The starting design was a 93-residue minibinder, modelled with its third, fourth and fifth helices lying against a Mycobacteriales protein of the polyketide cyclase / dehydrase and lipid transport family.

Target sequence, possibly a single domain of that protein: MNRVSKVTLTTELPIPAETAAALARKPELMRHVLSPVLRTYRLDVPERIEVGTQGSARFWWFGVIPAWTHHLTIKRLEPTEIYTNEHGGPVRTWNHRLTFEPIDERSCRYTDEIETDDGLHGLLTRAFVRLMFRHRHRRWRKLAQILR

Starting binder: MSDFFDDFDDDDLDSPAGRPARSRRYLRELKKLNREYRKTGSPESLDKLIDYLEEYFKFQEKNPFYDSIEFWKDFDDDLFDPDFGDDDDDDDD

Predicted complex (target, then binder):
């Protein structure tokens, strides 16, 4: 059974959209915003990313309990949009779009859209995704406050 | 990674007593680099800021317990958020 679920979360960041988009392209940022819930000790990602780049990371719950190996492929890389196909973990596939819309010169609206093919576990999968991205958005906001 | 800490004085810097001072130094330098980027707008100044942020992230990874405590405090605050019950899937603060 292939059911497609879509989760959308939006937050405002007190930094310019250009700064946020540049940060979002750094693999170390993704490691940072997932911590402490999901940690990886090795990012298997090229230093420079481009369309077609494939990356992976072995995740550990709170750095101690094995979770899964996560894979992604960069499908689109625009000044204010990143789009990836990902797989691994509790979700068979997911498509992830990040967008950064300027509000003014010093702030932006950051949106994560996550499309999942999660079968019979849809409600639990959507709840997990929402909780993880609420956490990621808190980490983003704390970082943006430092850079304001 | 372990090559950066061969002489083990970093154990003292990672201790609870030394860590607040290191953190304040990182934050001070980050704010300085951010001001330089905001003043100039140049790609070079943005690159410097982002490179230093990556070093700051690596420093933070050395003591994940502080991040775990902060995570659970944030989660507990969500349970007492007046808007939490509207739609558990919707959080736009």
């Amino acid at each position: 059974m292939n059911r497609v679920s879509k989760v959308t979360l939006t937050t405002e960041l007190p930094i310019p959209a250009e700064t946020a988009a540049a940060l979002a392209r750094k693999p170390e940022l993704m490691r940072h915003v997932l911590s402490p819930v999901l940690r990886t000790y090795r990012l298997d990602v090229p230093e420079r990313i481009e369309v077609g780049t494939q990356g992976s990371a072995r995740f550990w719950w709170f750095g101690v309990i094995p979770a899964w190996t996560h894979h992604l492929t960069i499908k689109r890389l625009e000044p204010t949009e990143i789009y990836t196909n990902e797989h691994g973990g509790p979700v068979r596939t997911w498509n992830h779009r990040l967008t950064f819309e300027p509000i003014d010169e010093r702030s932006c609206r950051y949106t994560d859209e996550i499309e999942t093919d999660d079968g019979l576990h849809g409600l639990l999968t959507r709840a997990f995704v929402r909780l993880m991205f609420r956490h990621r958005h808190r980490r983003w906001r704390k970082l943006a406050q430092i850079l304001r | 990674m372990s090559d950066f800490f061969d002489d083990f004085d970093d154990d003292d810097l990672d201790s609870p007593a030394g860590r607040p001072a290191r953190s304040r130094r990182y934050l001070r330098e980050l704010k300085k680099l951010n001001r330089e980027y905001r003043k100039t707008g140049s790609p070079e100044s943005l690159d410097k800021l982002i490179d230093y942020l990556e070093e700051y992230f690596k420093f933070q990874e050395k003591n994940p317990f502080y991040d775990s405590i902060e995570f659970w405090k944030d989660f507990d605050d969500d349970l007492f958020d007046p808007d939490f019950g509207d739609d558990d899937d919707d959080d736009d603060d």

On the binder's helix 3, L27 and L30 leaned on target I146, and N34 hydrogen-bonded to the backbone of target L147. Helix 4 supplied a largely hydrophobic face, with I50 against target A22, L23 and K26, L53 against target L147, and F57 among target E28, L29, H32 and L143. On helix 5, F71 met target P36, V37, F62 and H135, while D67, E70, D74 and D78 formed salt bridges along a basic stretch of the target comprising R134, R138, R139 and K142.

All structures and outcomes described here were computed, and none was measured. Each round made substitutions in the current lead, the best design up to that point.

Round 1 tried L27I, which ranked better and became the current lead. This helix 3 position rested against target I146 both before and after, but the binder's pose shifted. Isoleucine branches closer to the backbone than leucine and may have suited a different seating of the helix, though the contacts alone did not explain the gain.

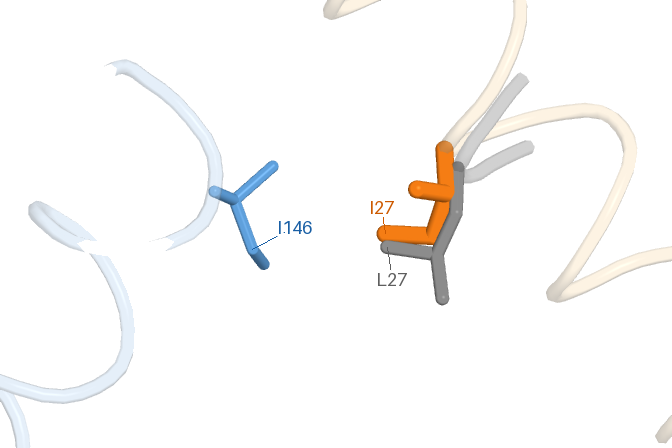
L27I beside target I146, with the old side chain in gray, the new one in orange and the target's residues in blue. These views use one predicted model apiece and draw its polar contacts as dashes; the text goes by what most predictions agree on, which may be fewer bonds.

In round 2, K58T+D83E+D87R left the ranking about the same and was not kept. Threonine gave up the contact of binder K58 with target E28, and position 83 lost a faint touch on target R130. D87R replaced a salt bridge to target R130 with a positive charge near target R130 and R134. Binder Y37 and L46 also lost their contacts around target E18. These changes looked unfavorable, and why they cost so little was unclear.

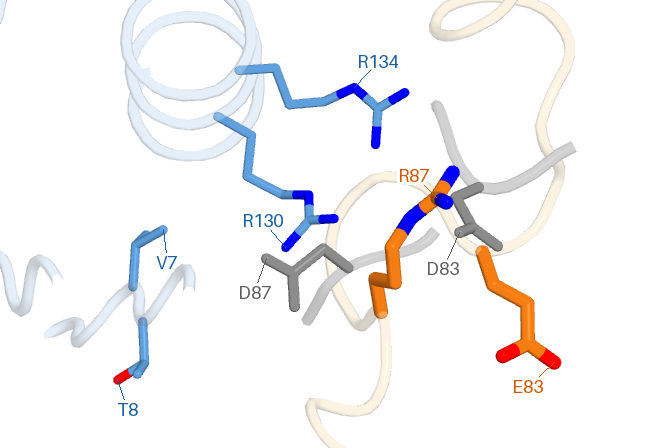
D87R and D83E with target V7, T8, R130 and R134.

D88K, in round 3, was predicted to be harmless, and the lead stayed as it was. The aspartate, in the binder's acidic tail, had no lasting partner, and the lysine only grazed target R130. Charge probably mattered little at such a loosely engaged position.

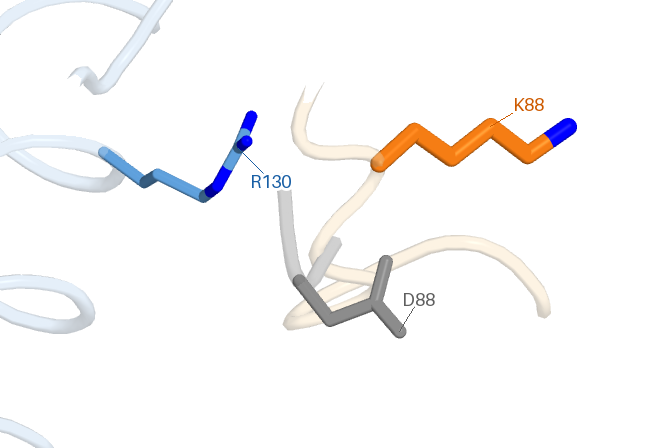
D88K near target R130, with the old binder laid onto the new pose.

Round 4 brought L53T, a predicted gain that was carried forward. In the lead, this helix 4 leucine had touched target L23 and L147, whereas threonine touched only L23. Meanwhile binder L30 reached target L147, and binder N34 added a hydrogen bond to the backbone of target R148. The smaller side chain may have made room for helix 3 to settle against the end of the target chain.

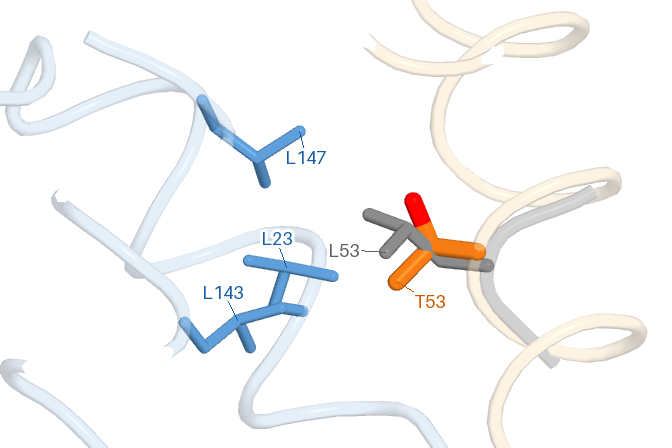
L53T among target L23, L143 and L147.

With N34L+F84Y+D90W, round 5 came out far behind in the prediction and was discarded. The variant could not be placed reliably on the target. Binder N34 had hydrogen-bonded to the backbone of target L147 and R148, which a leucine side chain cannot do, while tail residues F84 and D90 had no stable contacts. N34L was therefore the likeliest cause, although it was not tested alone.

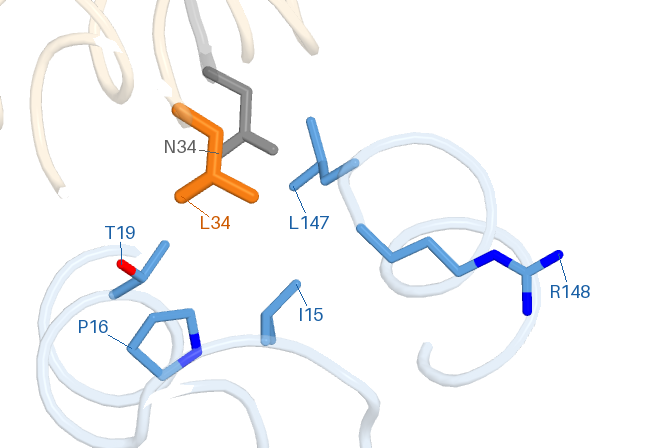
N34L with target I15, P16, T19, L147 and R148.

F71W ranked about level with the lead in round 6 and was not adopted. Tryptophan kept the helix 5 contacts with target P36, V37 and F62 but lost H135. Elsewhere, binder F75 and F84 met target L131, and binder D78 settled against target R134. The patch seemed to accept a larger aromatic ring without rewarding it.

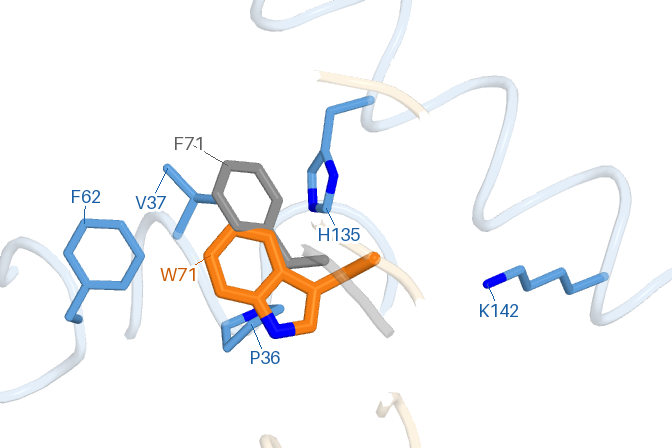
F71W among target P36, V37, F62 and H135.

Round 7 tested R38K, which made no real difference to the prediction and was left out. This helix 3 arginine had lain against target R148, and the lysine hydrogen-bonded to that residue's backbone instead. Both put a positive charge near target R106, so any repulsion there presumably remained.

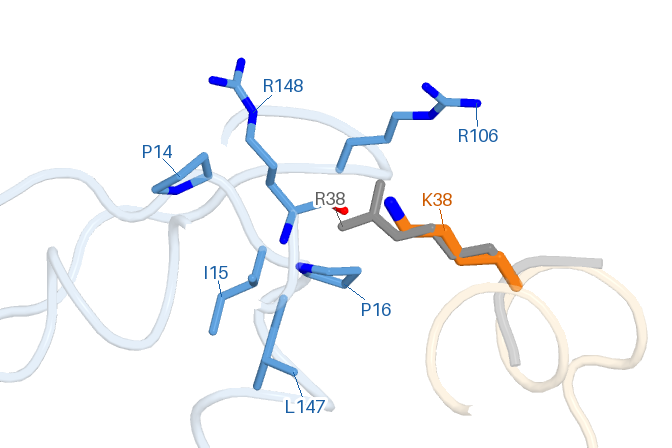
R38K with target P16, R106, L147 and R148.

R38M+F71Y+D92E ranked worse in round 8 and was dropped. Methionine removed the like-charge pairing and lay against target P16 and R106. Tyrosine, however, left the patch around target P36 and F62 for target R139, while binder position 92 stayed unengaged. The pose shifted: binder K31 gained a hydrogen bond to the backbone of target I146, but binder L30 lost touch with that residue and binder N34 lost its bond to target R148. A hydroxyl may have suited the mostly nonpolar patch poorly, but its effect could not be separated from that of R38M.

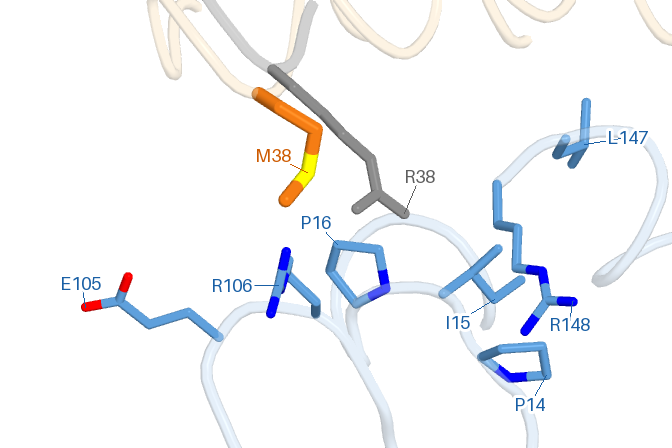
R38M with target P16, E105, R106 and R148.

Round 9 combined I50F+K58V+D67I, a large predicted loss that left the lead in place. Phenylalanine kept target L23 and K26, lost A22 and extended to E28 and L29, while valine gave up the contact of binder K58 with target E28. D67I traded a hydrogen bond to target S35 and a salt bridge to target R139 for nonpolar contact with target P36 and F62. The binder moved, and its L30 parted from target L147. Extra bulk under helix 4, the missing polar links on helix 5, or both could have been responsible.

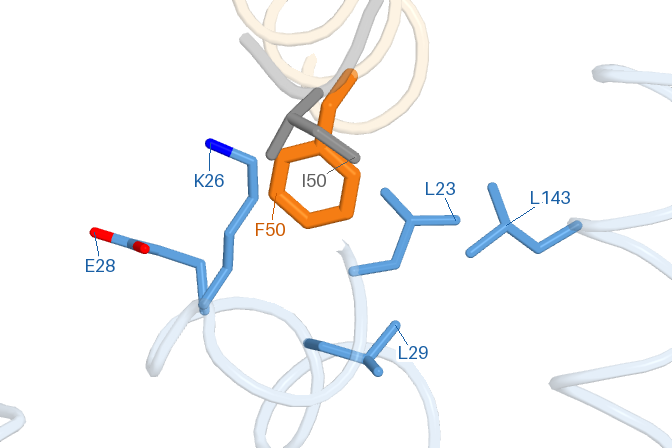
I50F among target L23, K26, E28, L29 and L143, with the old binder laid onto the new pose.

In round 10, D74P+D86K+D92W came out neither ahead nor behind and was not retained. Binder D74 had touched target R138 and formed a salt bridge with target K142, whereas proline made no lasting contact. The tail positions were free before and after. In the shifted pose, binder E61 gained a hydrogen bond to target S35 and binder R38 left target R148. Since proline also tends to disturb helices, the result suggested that position 74 was forgiving.

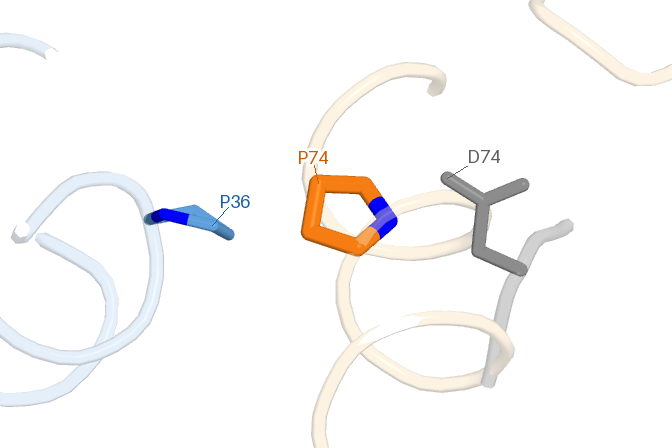
D74P and target P36, with the old binder laid onto the new pose.

Q60K+E61L+D93F came out ahead in the prediction in round 11, and all three substitutions entered the current lead. Binder position 60 still only brushed target H32, and position 93 remained free. At the end of helix 4, L61 kept the glutamate's contact with target R31 and its backbone hydrogen bond to target R39, but lost the salt bridge to R39. Leucine may have suited the aliphatic stem of target R31, yet the contacts gave no clear explanation, and no single substitution could be credited.

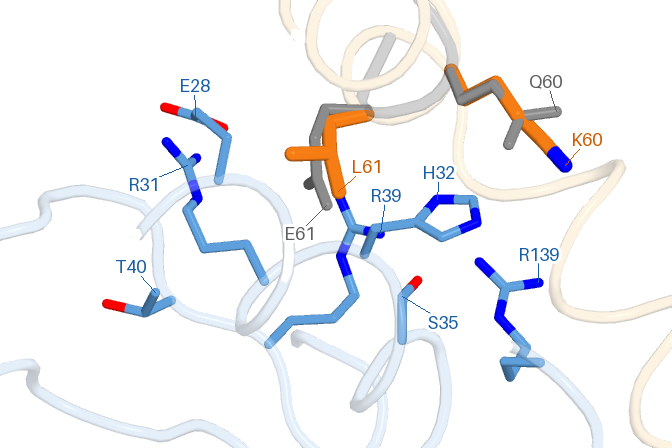
E61L and Q60K with target E28, R31, H32, S35 and R39.

Round 12, K31R+L46H+F57M, was neutral in the prediction, so the lead stood. Binder position 31 remained at the fringe of target I146, and histidine at 46 kept target E18 while adding a hydrogen bond to target T19. Methionine at 57 lost target L143, which binder T53 picked up. Binder D51 and E54 gained salt bridges to target K26, while binder N34 fitted less closely against target L147. The gains and losses may have cancelled.

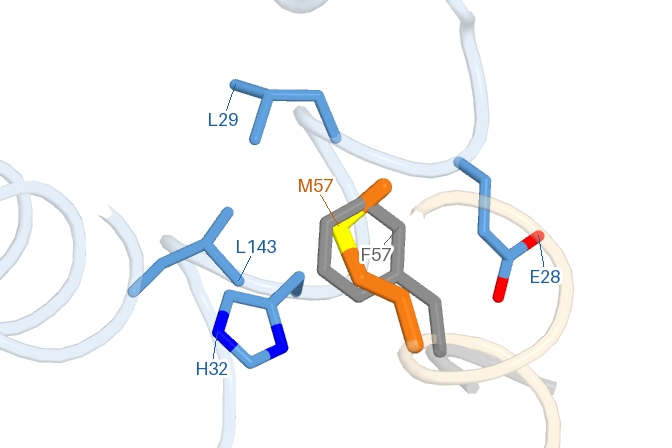
F57M among target E28, L29, H32 and L143.

D67L was predicted to be harmful in round 13 and was rejected. The aspartate had hydrogen-bonded to target S35, rested on P36 and paired with R139, whereas leucine only skimmed target S35, P36 and R39. Binder P64 also lost target R39, and binder W72 lost target F62. This single substitution suggested that the carboxylate helped seat helix 5, and that D67I could have contributed to the loss in round 9.

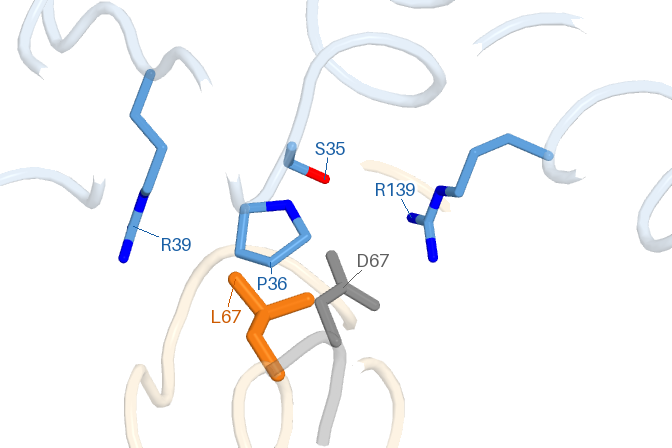
D67L with target S35, P36, R39 and R139.

Round 14 took F57M alone, which ranked about the same and was not kept. As in round 12, methionine held target E28, L29 and H32 but not L143. Binder T53 again reached target L143, and binder D51 paired with target K26. A flexible hydrophobic side chain apparently could replace the ring, with its neighbors compensating.

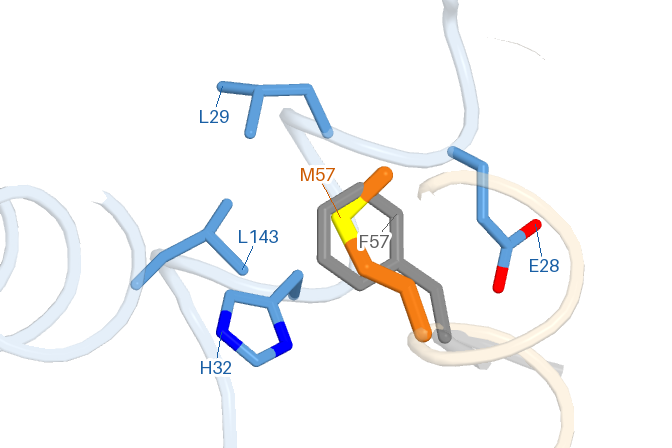
F57M beside target E28, L29, H32 and L143.

In round 15, F84M gave neither a predicted gain nor a loss, and the lead was unchanged. The phenylalanine had by now come to lie against target R134, while methionine found no regular partner. That contact from the binder's tail probably contributed little.

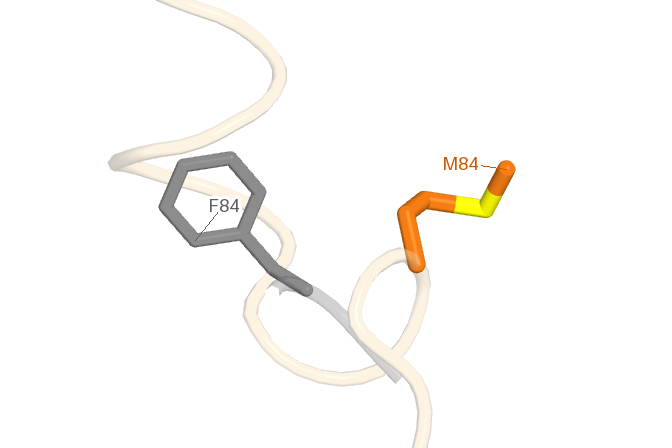
F84M with the old binder laid onto the new pose and no target residue near enough to draw.

D9P+G18E+R38K was predicted to be harmless in round 16 but was not taken up. Binder positions 9 and 18 had no persistent target contact in either form. Lysine at 38 behaved as in round 7, bonding to the backbone of target R148 while staying near the like charge of target R106.

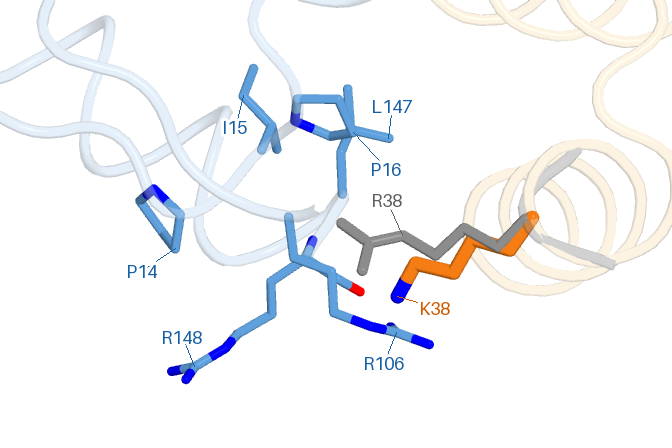
R38K beside target P14, P16, R106 and R148.

Round 17 introduced Y56K+L61I+P64R, which ranked far worse and was set aside. No dependable pose emerged for it. In the lead, binder Y56 had rested on target I146, binder L61 on target R31, and binder P64 on target R39. The variant put positive charges at sites facing a hydrophobic side chain and an arginine, and a beta-branched residue where the binder's backbone had bonded to target R39. Any of these could have contributed.

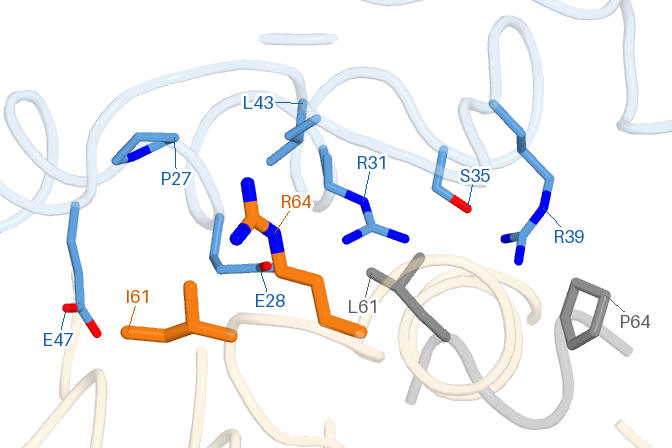
L61I and P64R with target E28, R31, S35 and R39, the variant laid onto the earlier design's pose.

The best design overall was the lead from round 11, carrying L27I+L53T+Q60K+E61L+D93F. It ranked far better than the start, and its interface was predicted with confidence.

Final binder: MSDFFDDFDDDDLDSPAGRPARSRRYIRELKKLNREYRKTGSPESLDKLIDYTEEYFKFKLKNPFYDSIEFWKDFDDDLFDPDFGDDDDDDDF

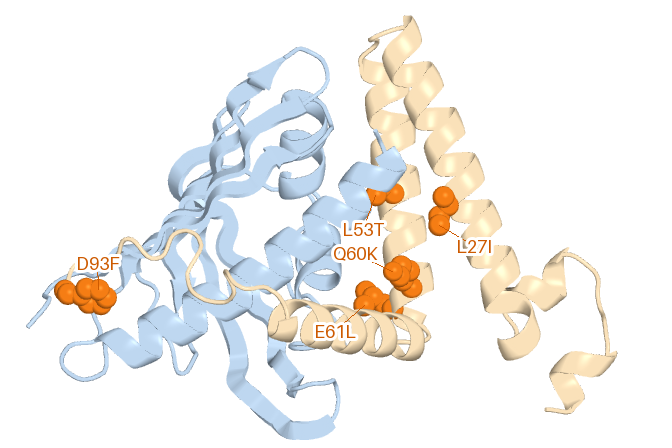
The whole final complex, with the target in pale blue, the binder in pale orange and the side chains that differ from the start as orange spheres.

Taken together, the predictions favored a binder that paired hydrophobic contact on helices 3 and 4 with specific polar anchors. Against target I146, L147 and R148, that meant aliphatic residues at binder positions 27 and 30, with isoleucine preferred to leucine at 27, alongside aromatic Y56 and hydrogen-bonding N34. On helix 4, the favored arrangement had a medium-sized hydrophobe at 50, threonine rather than leucine at 53, and phenylalanine or methionine at 57. Leucine at 61 was part of a predicted gain, although the evidence for positions 34, 50, 56 and 61 came only from combined substitutions, and position 30 was never varied.

On helix 5, the predictions favored aspartate at 67, facing target S35 and R139, and accepted phenylalanine or tryptophan at 71, against target P36, V37 and F62. Further acidic binder residues matched the target's basic stretch from R130 to K142, though D74 and the tail tolerated change. The clearest thing to avoid was an aliphatic replacement for binder D67. On the weaker evidence of combined substitutions, the predictions also argued against removing the amide at 34, adding bulk at 50, putting tyrosine at 71, or placing positive charge at 56 and 64.